Designing an antibody Fv against a glutaredoxin domain-containing protein

The target is a glutaredoxin domain-containing protein from Phaeovulum sp., possibly one domain of it: MATTKIDIYTRPGCGYCVAAKRLLVQHNLPFKEYDLSIPEHADALHQRAPQARTVPQIFVGALHIGGFDNLNQKLSGRQDKPQ

The starting Fv, with heavy and light chains each numbered sequentially: VH: QVQLVQSGAEVKKPGSSVKVSCKASGGTGTYNDPSWVRQAPGQGLEWMGWIFHKLGLRNYAQKFQGRVIITADESSNTAYMELNSLKSEDTAVYYCAKELFDESSLIYSDDDEIKIIWGQGTMVTVSS VL: DIVLTQTPLSLPVSLGDQASISCRSSQSLVDPDGEIYLHWYLQKPGQSPKLLIYKVSNRASGVPDRFSGSGSGTDFTLKISRVEAEDLGVYFCSQEDENDKVTFGAGTKLELK

Folding the sequences together gives this model.
């Protein structure tokens, strides 16, 4: 019923993970962080995006947005510009 | 306290369109778009869709795909649901509903309480 | 789409009775994160629905402890230990699936005999 939440999968010491979280905060977007050092979270990411090899990985509900560059692209408004 | 205030009741002819507004008031903070749900007289709840306007994402129930357009105006904290090509079976009360987030924190945990508020509903009557 | 089947559709009671409402899904509601987004709402006459129980068993703020939710996988139950007059109305279960689609059960009307 509620608006779909943002999930972000991260590792400690990941510069792009910090940048992605800062970007979400700048846009006033709530999110839930999953630390991949926890095995259950690593298993969940593998199930949701078995081809992902990098961090961060970002989801809106079931939709896989991708990494930092993908998030930044969507928030800049560059996607789907009609001509 | 955050409230969702919807536009007033409407009477429409078949084939026309309706646009219902839902304004969030009484709070600031974490943005999220509401979902839209309808209820035909004496019947149950039927989810119509949601958007995530900041990321350009849309998710409509298959039954309404092609007829429903959900939009948001962030500057006025107002969401809109437009339903086109109205039929008599579209006669219903239309609700907006949203999850409330803690304004002091953008980070969730699994232990956080879910709070959901609903608008008062907008009766849309479609008759010839 | 996931179908939620509520039973019974009408539940006549006397005040003070225990009431039990079932919601069964057409498939497992366990999300990849291990959570179950199965919620219960009460709609009193002339009012909007109001959240009672979220994620199977968690009472929303202000909901009395006579309400409890339970279940797993496909079978879920809402119980009211002692029905009071303010509990009368229609109860709906809802779910959010792995494709972010939402469905509702048809409702259970809790009413006086």
């Amino acid at each position: 019923m509620a608006t779909t939440k943002i999930d972000i999968y991260t590792r400690p010491g990941c510069g792009y993970c910090v940048a992605a979280k800062r970007l979400l905060v700048q846009h006033n977007l709530p999110f839930k962080e999953y630390d991949l050092s926890i095995p259950e979270h690593a298993d969940a990411l593998h199930q949701r995006a078995p081809q992902a090899r990098t961090v961060p990985q970002i989801f809106v509900g079931a939709l896989h947005i991708g990494g930092f560059d993908n998030l930044n692209q969507k928030l800049s408004g560059r996607q789907d510009k009609p001509q | 306290q955050v409230q969702l205030v919807q536009s007033g009741a409407e009477v429409k002819k078949p084939g026309s369109s309706v646009k219902v507004s839902c304004k969030a008031s009484g709070g600031t903070g974490t943005y999220n778009d509401p979902s839209w749900v309808r209820q035909a007289p004496g019947q149950g709840l039927e989810w119509m869709g949601w958007i995530f306007h900041k990321l350009g994402l849309r998710n409509y129930a298959q039954k309404f795909q092609g007829r429903v357009i959900i939009t948001a105006d962030e500057s006025s904290n107002t969401a809109y649901m437009e339903l086109n090509s109205l039929k008599s079976e579209d006669t219903a009360v239309y609700y907006c509903a949203k999850e409330l987030f803690d304004e002091s924190s953008l980070i969730y945990s699994d232990d956080d309480e879910i709070k959901i508020i609903w608008g008062q509903g907008t009766m849309v009557t479609v008759s010839s | 789409d996931i179908v939620l089947t509520q039973t019974p559709l009408s539940l006549p009671v006397s005040l003070g009775d225990q009431a039990s409402i079932s919601c069964r899904s057409s498939q497992s509601l366990v999300d990849p994160d291990g959570e179950i987004y199965l919620h219960w709402y009460l709609q009193k006459p002339g009012q909007s629905p109001k959240l009672l129980i979220y994620k199977v068993s968690n009472r929303a703020s202000g909901v009395p402890d006579r309400f409890s939710g339970s279940g797993s996988g496909t079978d879920f139950t809402l119980k009211i230990s002692r029905v009071e007059a303010e509990d009368l109305g229609v109860y709906f279960c809802s779910q959010e699936d792995e494709n972010d689609k939402v469905t509702f059960g048809a409702g259970t009307k809790l009413e006086l005999k």

All effects on binding described here, like the structures behind them, are computed predictions and not laboratory measurements.

1. The first variant combines heavy L55F in CDR-H2 with heavy L106H in CDR-H3. In the starting design, our initial template, heavy L55 rests against target K74 and L75, while heavy L106 touches target V25, N28 and P30 and forms a backbone hydrogen bond with F31. The pair is predicted to be neutral, so the template stays. The phenylalanine additionally reaches target I6, L29, V60, I65 and L71, and the histidine trades the P30 contact for a hydrogen bond to N28. Losses elsewhere, including the salt bridge from heavy E99 to target K5, may offset the broader hydrophobic contact.

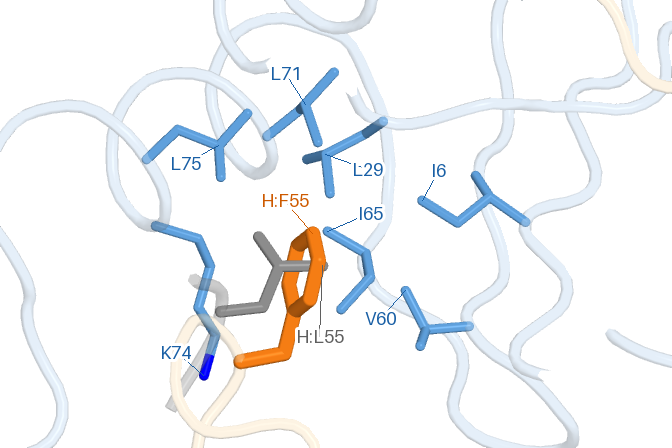
Heavy L55F among target I6, L29, V60, I65, L71, K74 and L75, with the old side chain gray, the new one orange and target residues blue. These views use one predicted model apiece and draw its polar contacts as dashes; the text counts only contacts that most of the models share.

2. Heavy Y108L and heavy S109G change neighbors in CDR-H3. The tyrosine lies against target K5, P30, F31 and K32 and pairs with the F31 backbone, while the serine only grazes K32. The modelled interaction is essentially unchanged. Leucine preserves the tyrosine's contacts and glycine remains peripheral, suggesting that neither the aromatic ring nor the serine hydroxyl is essential.

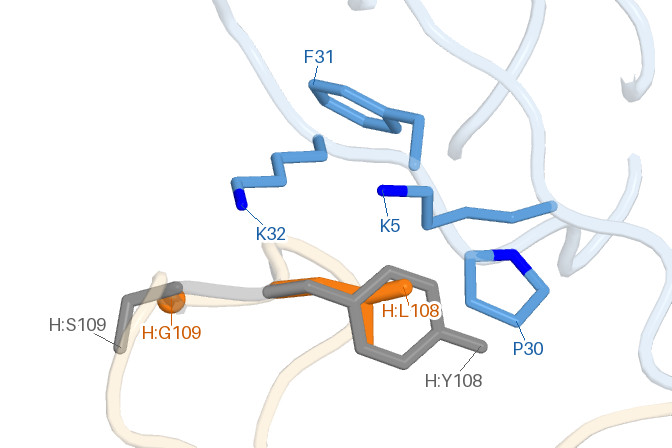
Heavy Y108L and S109G beside target K5, P30, F31 and K32.

3. Heavy Y108K places a positive charge at the same site, near target K5 and K32. This substitution is predicted to be neutral. The new side chain loses touch with both target lysines but retains P30, F31 and the backbone bond. Elsewhere, heavy E99 loses its salt bridge and light E98 replaces light D100 in bonding to target A62. A main-chain hydrogen bond needs no particular side chain, which may explain the tolerance at heavy 108.

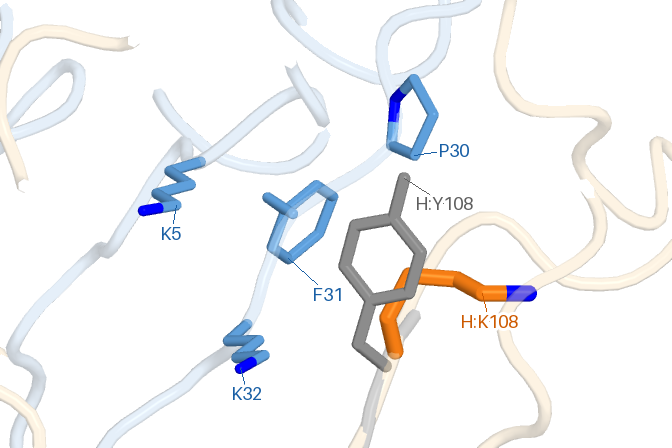
Heavy Y108K with target K5, P30, F31 and K32.

4. Heavy L55G removes the side chain that meets target K74 and L75. Predicted binding stays about level. Glycine only brushes K74, but new hydrogen bonds link the backbones of heavy Y31 and I51 to target N28 and T4, respectively. These may compensate, or the leucine may contribute little to begin with.

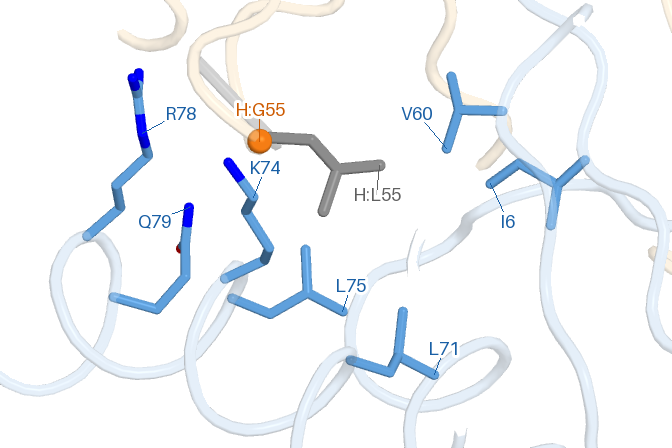
Heavy L55G near target V60, L71, K74, L75, R78 and Q79.

5. Heavy G56K is paired with heavy S109T. The original residues make only glancing contact, with target Q79 and K32 respectively. The modelled interaction gets neither stronger nor weaker. Lysine now lies along target R78 and Q79 and hydrogen bonds to the R78 backbone, while threonine stays marginal. Contacts so near the target's C terminus may be too mobile to add much.

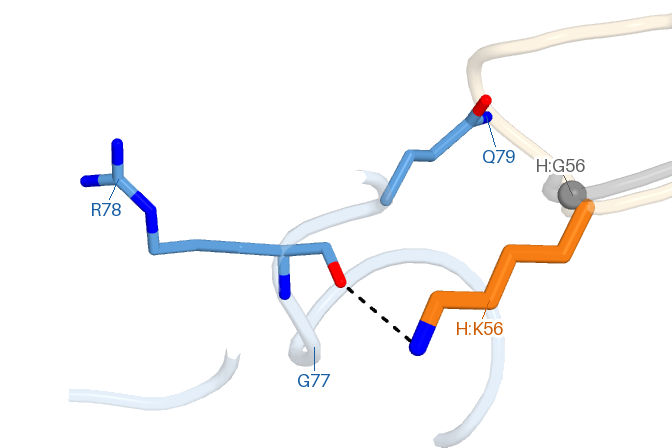
Heavy G56K alongside target G77, R78 and Q79.

6. Heavy Y108L now appears alone, replacing the ring that touches target K5, P30, F31 and K32. The prediction is neutral. Leucine holds the backbone bond and the contacts from P30 to K32, although target K5 loses both this neighbor and its salt bridge to heavy E99. A smaller hydrophobic side chain appears sufficient here.

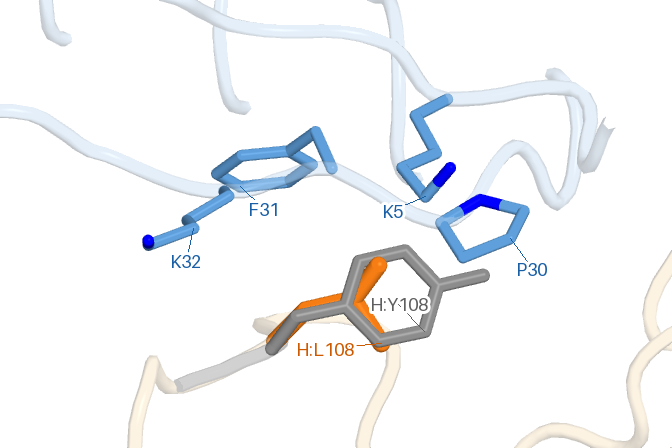
Heavy Y108L next to target K5, P30, F31 and K32.

7. Heavy L106V and heavy Y108N alter both residues that pair with the target F31 backbone, whose side chains together cover target K5, V25, N28 and P30 to K32. The combination is predicted to be deleterious and is dropped. The variant cannot be placed reliably on the target, so there are no new contacts to interpret. Shortening both side chains might destabilize the loop's fit, but neither substitution can be blamed individually.

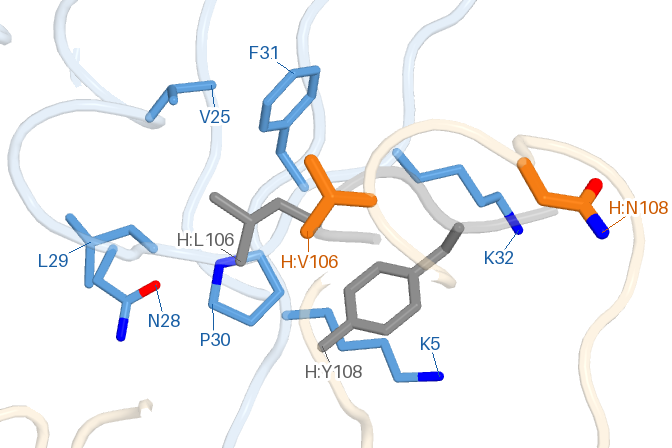
Heavy L106V and Y108N laid onto the template's pose, near target K5, V25, N28, P30, F31 and K32.

8. Light P32F replaces a CDR-L1 proline that touches target R48. The modelled interaction gets stronger, and this variant becomes the template. Phenylalanine contacts the same arginine, while heavy V37 loses contact with target M1. An aromatic face suits arginine's long chain and flat, charged tip, so a better contact with the same partner is plausible. Removing proline could also let the loop settle differently.

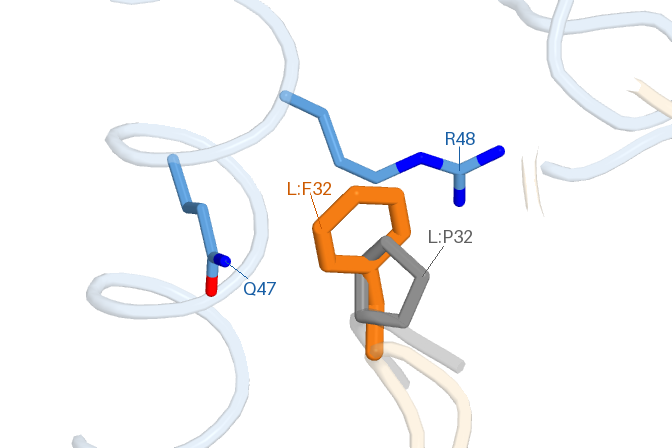
Light P32F beside target Q47 and R48.

9. Heavy D33L and light D100L each exchange aspartate for leucine. Heavy D33 in CDR-H1 skims target A2 and T3, and light D100 in CDR-L3 touches target G61 and A62, hydrogen bonding to the A62 backbone. Together they are predicted to be beneficial, and both join light P32F in the template. Heavy L33 now meets target T4, and light L100 lies against target K5 and G61. Among several nearby shifts, heavy E99 gains a bond to the target T4 backbone and heavy V37 regains target M1. Leucine is probably easier to bury here than a carboxylate, though the gain cannot be assigned to either substitution alone.

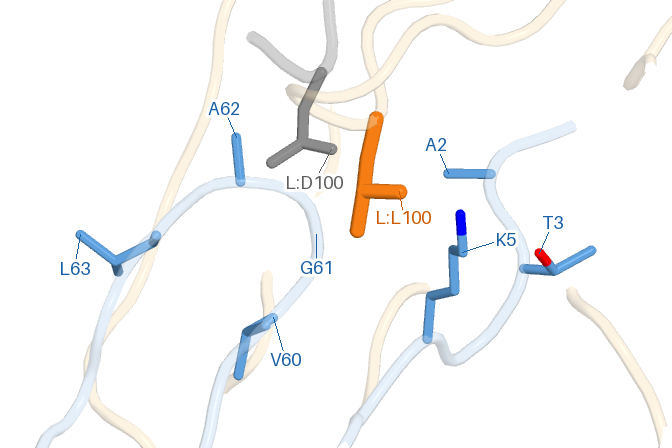
Light D100L among target A2, T3, K5, G61 and A62.

10. Heavy Y31N changes a residue with no persistent target contact, and heavy I107V shortens one that touches target F31. There is no appreciable change in the modelled interaction, and neither is retained. Asparagine stays unengaged and valine still reaches F31, so the local fit seems preserved. New hydrogen bonds from heavy K54 and R58 to the target backbone bring no evident advantage.

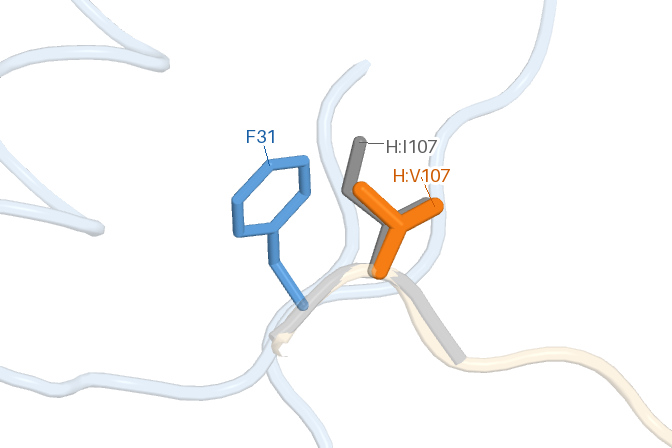
Heavy I107V against target F31.

11. Light E96V replaces a CDR-L3 glutamate that, in the current template, touches target A2 and T3 and hydrogen bonds to both the backbone and side chain of T3. The modelled interaction gets weaker, so glutamate stays. Valine keeps only the A2 contact. Its short, nonpolar side chain cannot accept hydrogen bonds, which likely accounts for the loss.

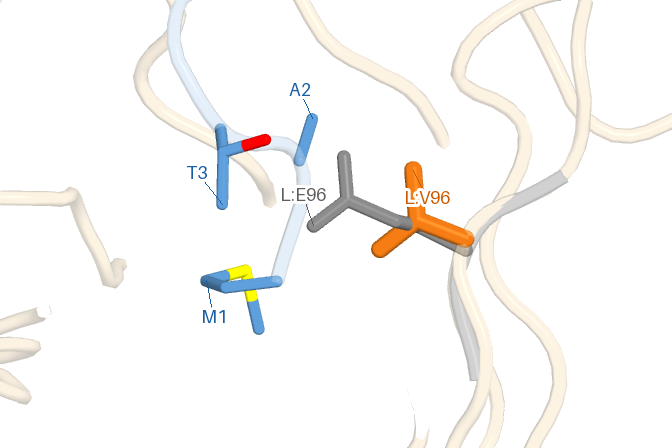
Light E96V with target M1, A2 and T3.

12. Light L100V trims the leucine lying against target K5 and G61. This is predicted to be strongly deleterious, and leucine is kept. Valine touches target A2 instead. The salt bridge from light D31 to target K5 disappears, and heavy Y108 loses its bond to the target T4 backbone and its contact with P30. The shorter, beta-branched residue seems to disturb how the target sits across both chains, despite its similar chemistry.

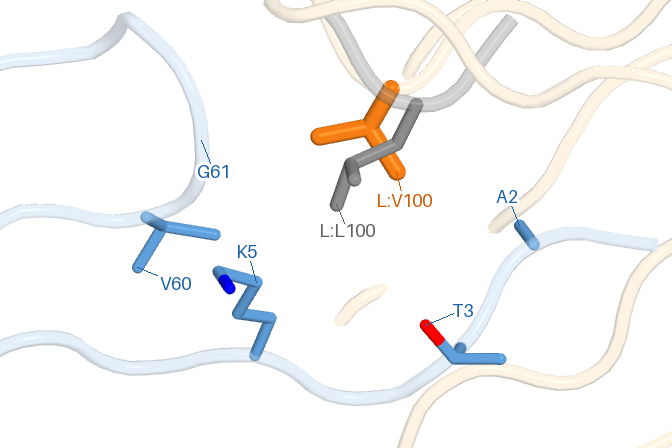
Light L100V near target A2, T3, K5, V60 and G61.

13. Heavy F52L replaces a CDR-H2 ring that contacts target T4, I6, L29 and V60. The modelled interaction gets stronger, and the substitution enters the template. Leucine touches only V60, while heavy L33 gains contact with target A2. The contacts alone do not explain the improvement, although a smaller side chain may relieve crowding near the target's N-terminal segment.

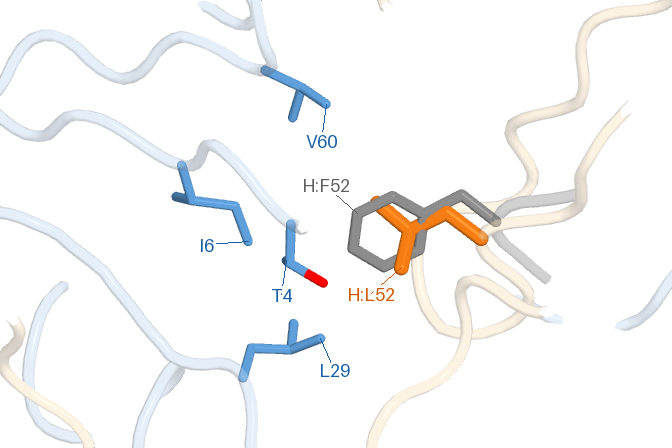
Heavy F52L among target T4, I6, L29 and V60.

14. Heavy R58K keeps the positive charge of a CDR-H2 residue that forms a salt bridge with target D80. The exchange is predicted to be neutral and is not adopted. Lysine loses the bridge and only grazes target P82 and Q83, suggesting that this ion pair contributes little.

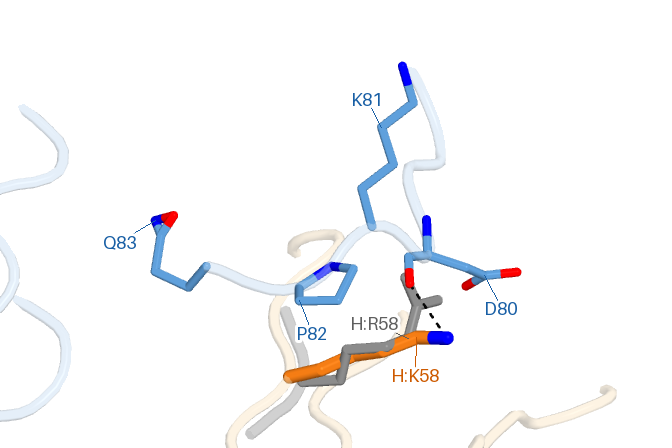
Heavy R58K beside target D80, K81, P82 and Q83.

15. Heavy R58T puts a short, uncharged residue in place of the same partner of target D80. Predicted binding again holds steady. Threonine makes no lasting target contact. Both replacements fit the idea that a salt bridge to the target's tail gains little over leaving the charges in water.

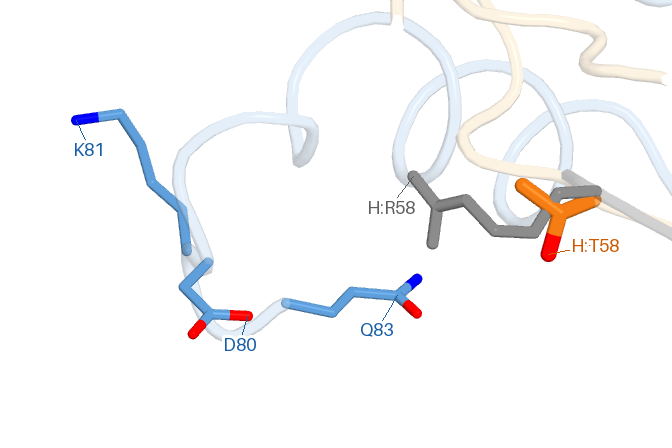
Heavy R58T near target D80, K81 and Q83.

16. Heavy E103R reverses the charge of a CDR-H3 residue that scarcely reaches target N28. The modelled interaction remains about as strong as the template's. Arginine finds no stable partner, and heavy F101 loses contact with target T4. The position is probably too peripheral for its charge to matter.

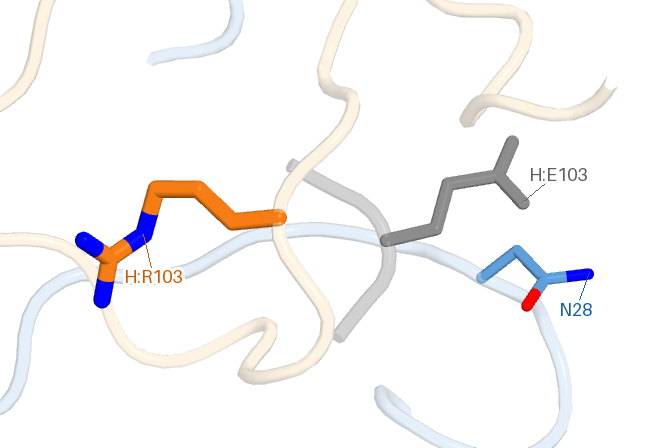
Heavy E103R and target N28.

17. Heavy Y31N returns, this time with heavy F101H. The tyrosine has no steady partner, whereas the phenylalanine rests on target T4 and P30. The variant is predicted to be neutral. Asparagine remains unengaged, histidine keeps only P30, and light E96 gains a salt bridge with target K5. The lost packing and the new ion pair may balance, or both may be minor.

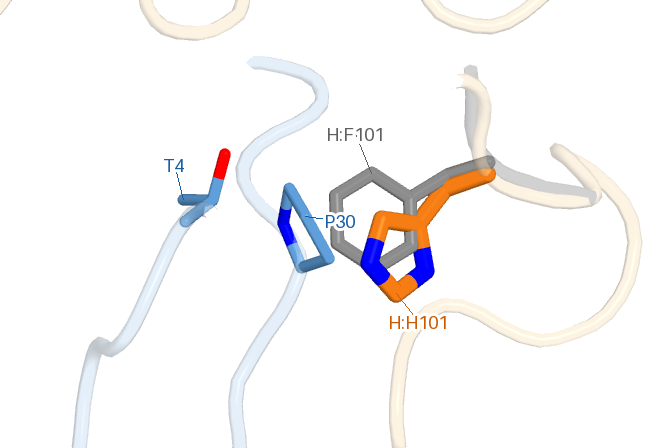
Heavy F101H beside target T4 and P30.

18. Heavy Y108D replaces a tyrosine that now lies along target P30, F31 and K32 and hydrogen bonds to the backbones of T4 and F31. The predicted effect is neutral, leaving the template as it is. Aspartate gives up the packing and the T4 bond and sits near the like-charged target E33, but the F31 backbone bond survives. Heavy S109 adds its own backbone bond to F31, and heavy K54 and E99 bond to target H27 and T4, respectively. As with leucine and lysine here, main-chain pairing seems to matter more than side-chain identity.

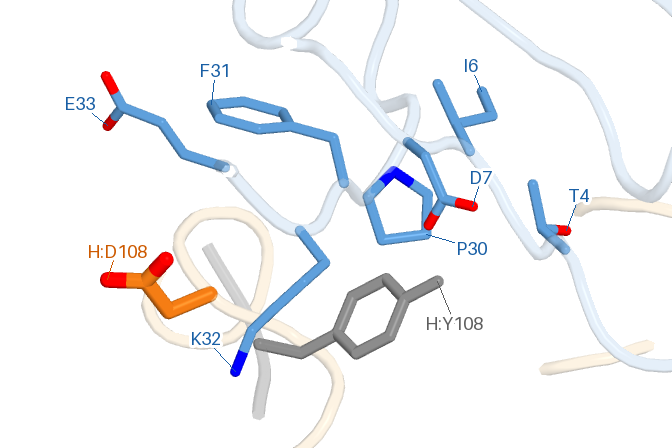
Heavy Y108D with target T4, P30, F31, K32 and E33.

The best design is variant 13, which carries heavy D33L and F52L with light P32F and D100L. Its modelled interaction is much stronger than that of the starting design, and its interface is predicted with confidence.

Its sequence is: VH: QVQLVQSGAEVKKPGSSVKVSCKASGGTGTYNLPSWVRQAPGQGLEWMGWILHKLGLRNYAQKFQGRVIITADESSNTAYMELNSLKSEDTAVYYCAKELFDESSLIYSDDDEIKIIWGQGTMVTVSS VL: DIVLTQTPLSLPVSLGDQASISCRSSQSLVDFDGEIYLHWYLQKPGQSPKLLIYKVSNRASGVPDRFSGSGSGTDFTLKISRVEAEDLGVYFCSQEDENLKVTFGAGTKLELK

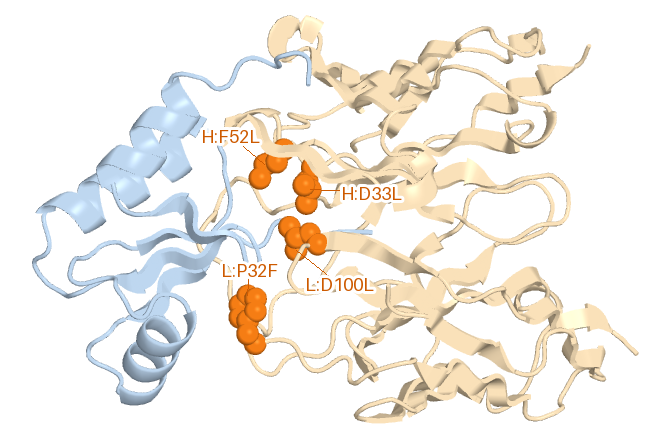
The whole final complex, with the target pale blue, the binder pale orange and side chains that differ from the start as orange spheres.

The predictions favor a binder that fits closely around the target's N-terminal segment, M1 to K5. Target M1 lodges between the chains, among heavy V37, I116 and W118 and light V102 and F104, though no variant tests these residues. The clearest preferences are for glutamate at light 96, hydrogen bonding to target T3, and leucine at light 100, reaching target K5 and G61. Leucine at heavy 33 also lines this segment, but is supported only jointly with light L100. Nearby, the predictions favor an aromatic ring at light 32 against target R48, and leucine over phenylalanine at heavy 52 against target V60.

Heavy 106 and 108 pair with the backbone of target F31 and accept several side chains in the models, while the substitutions tried at heavy 55, 56, 58 and 103 offer no predicted gain. The changes to avoid, by these predictions, are valine at light 96, the combination of heavy L106V and Y108N, and above all valine at light 100.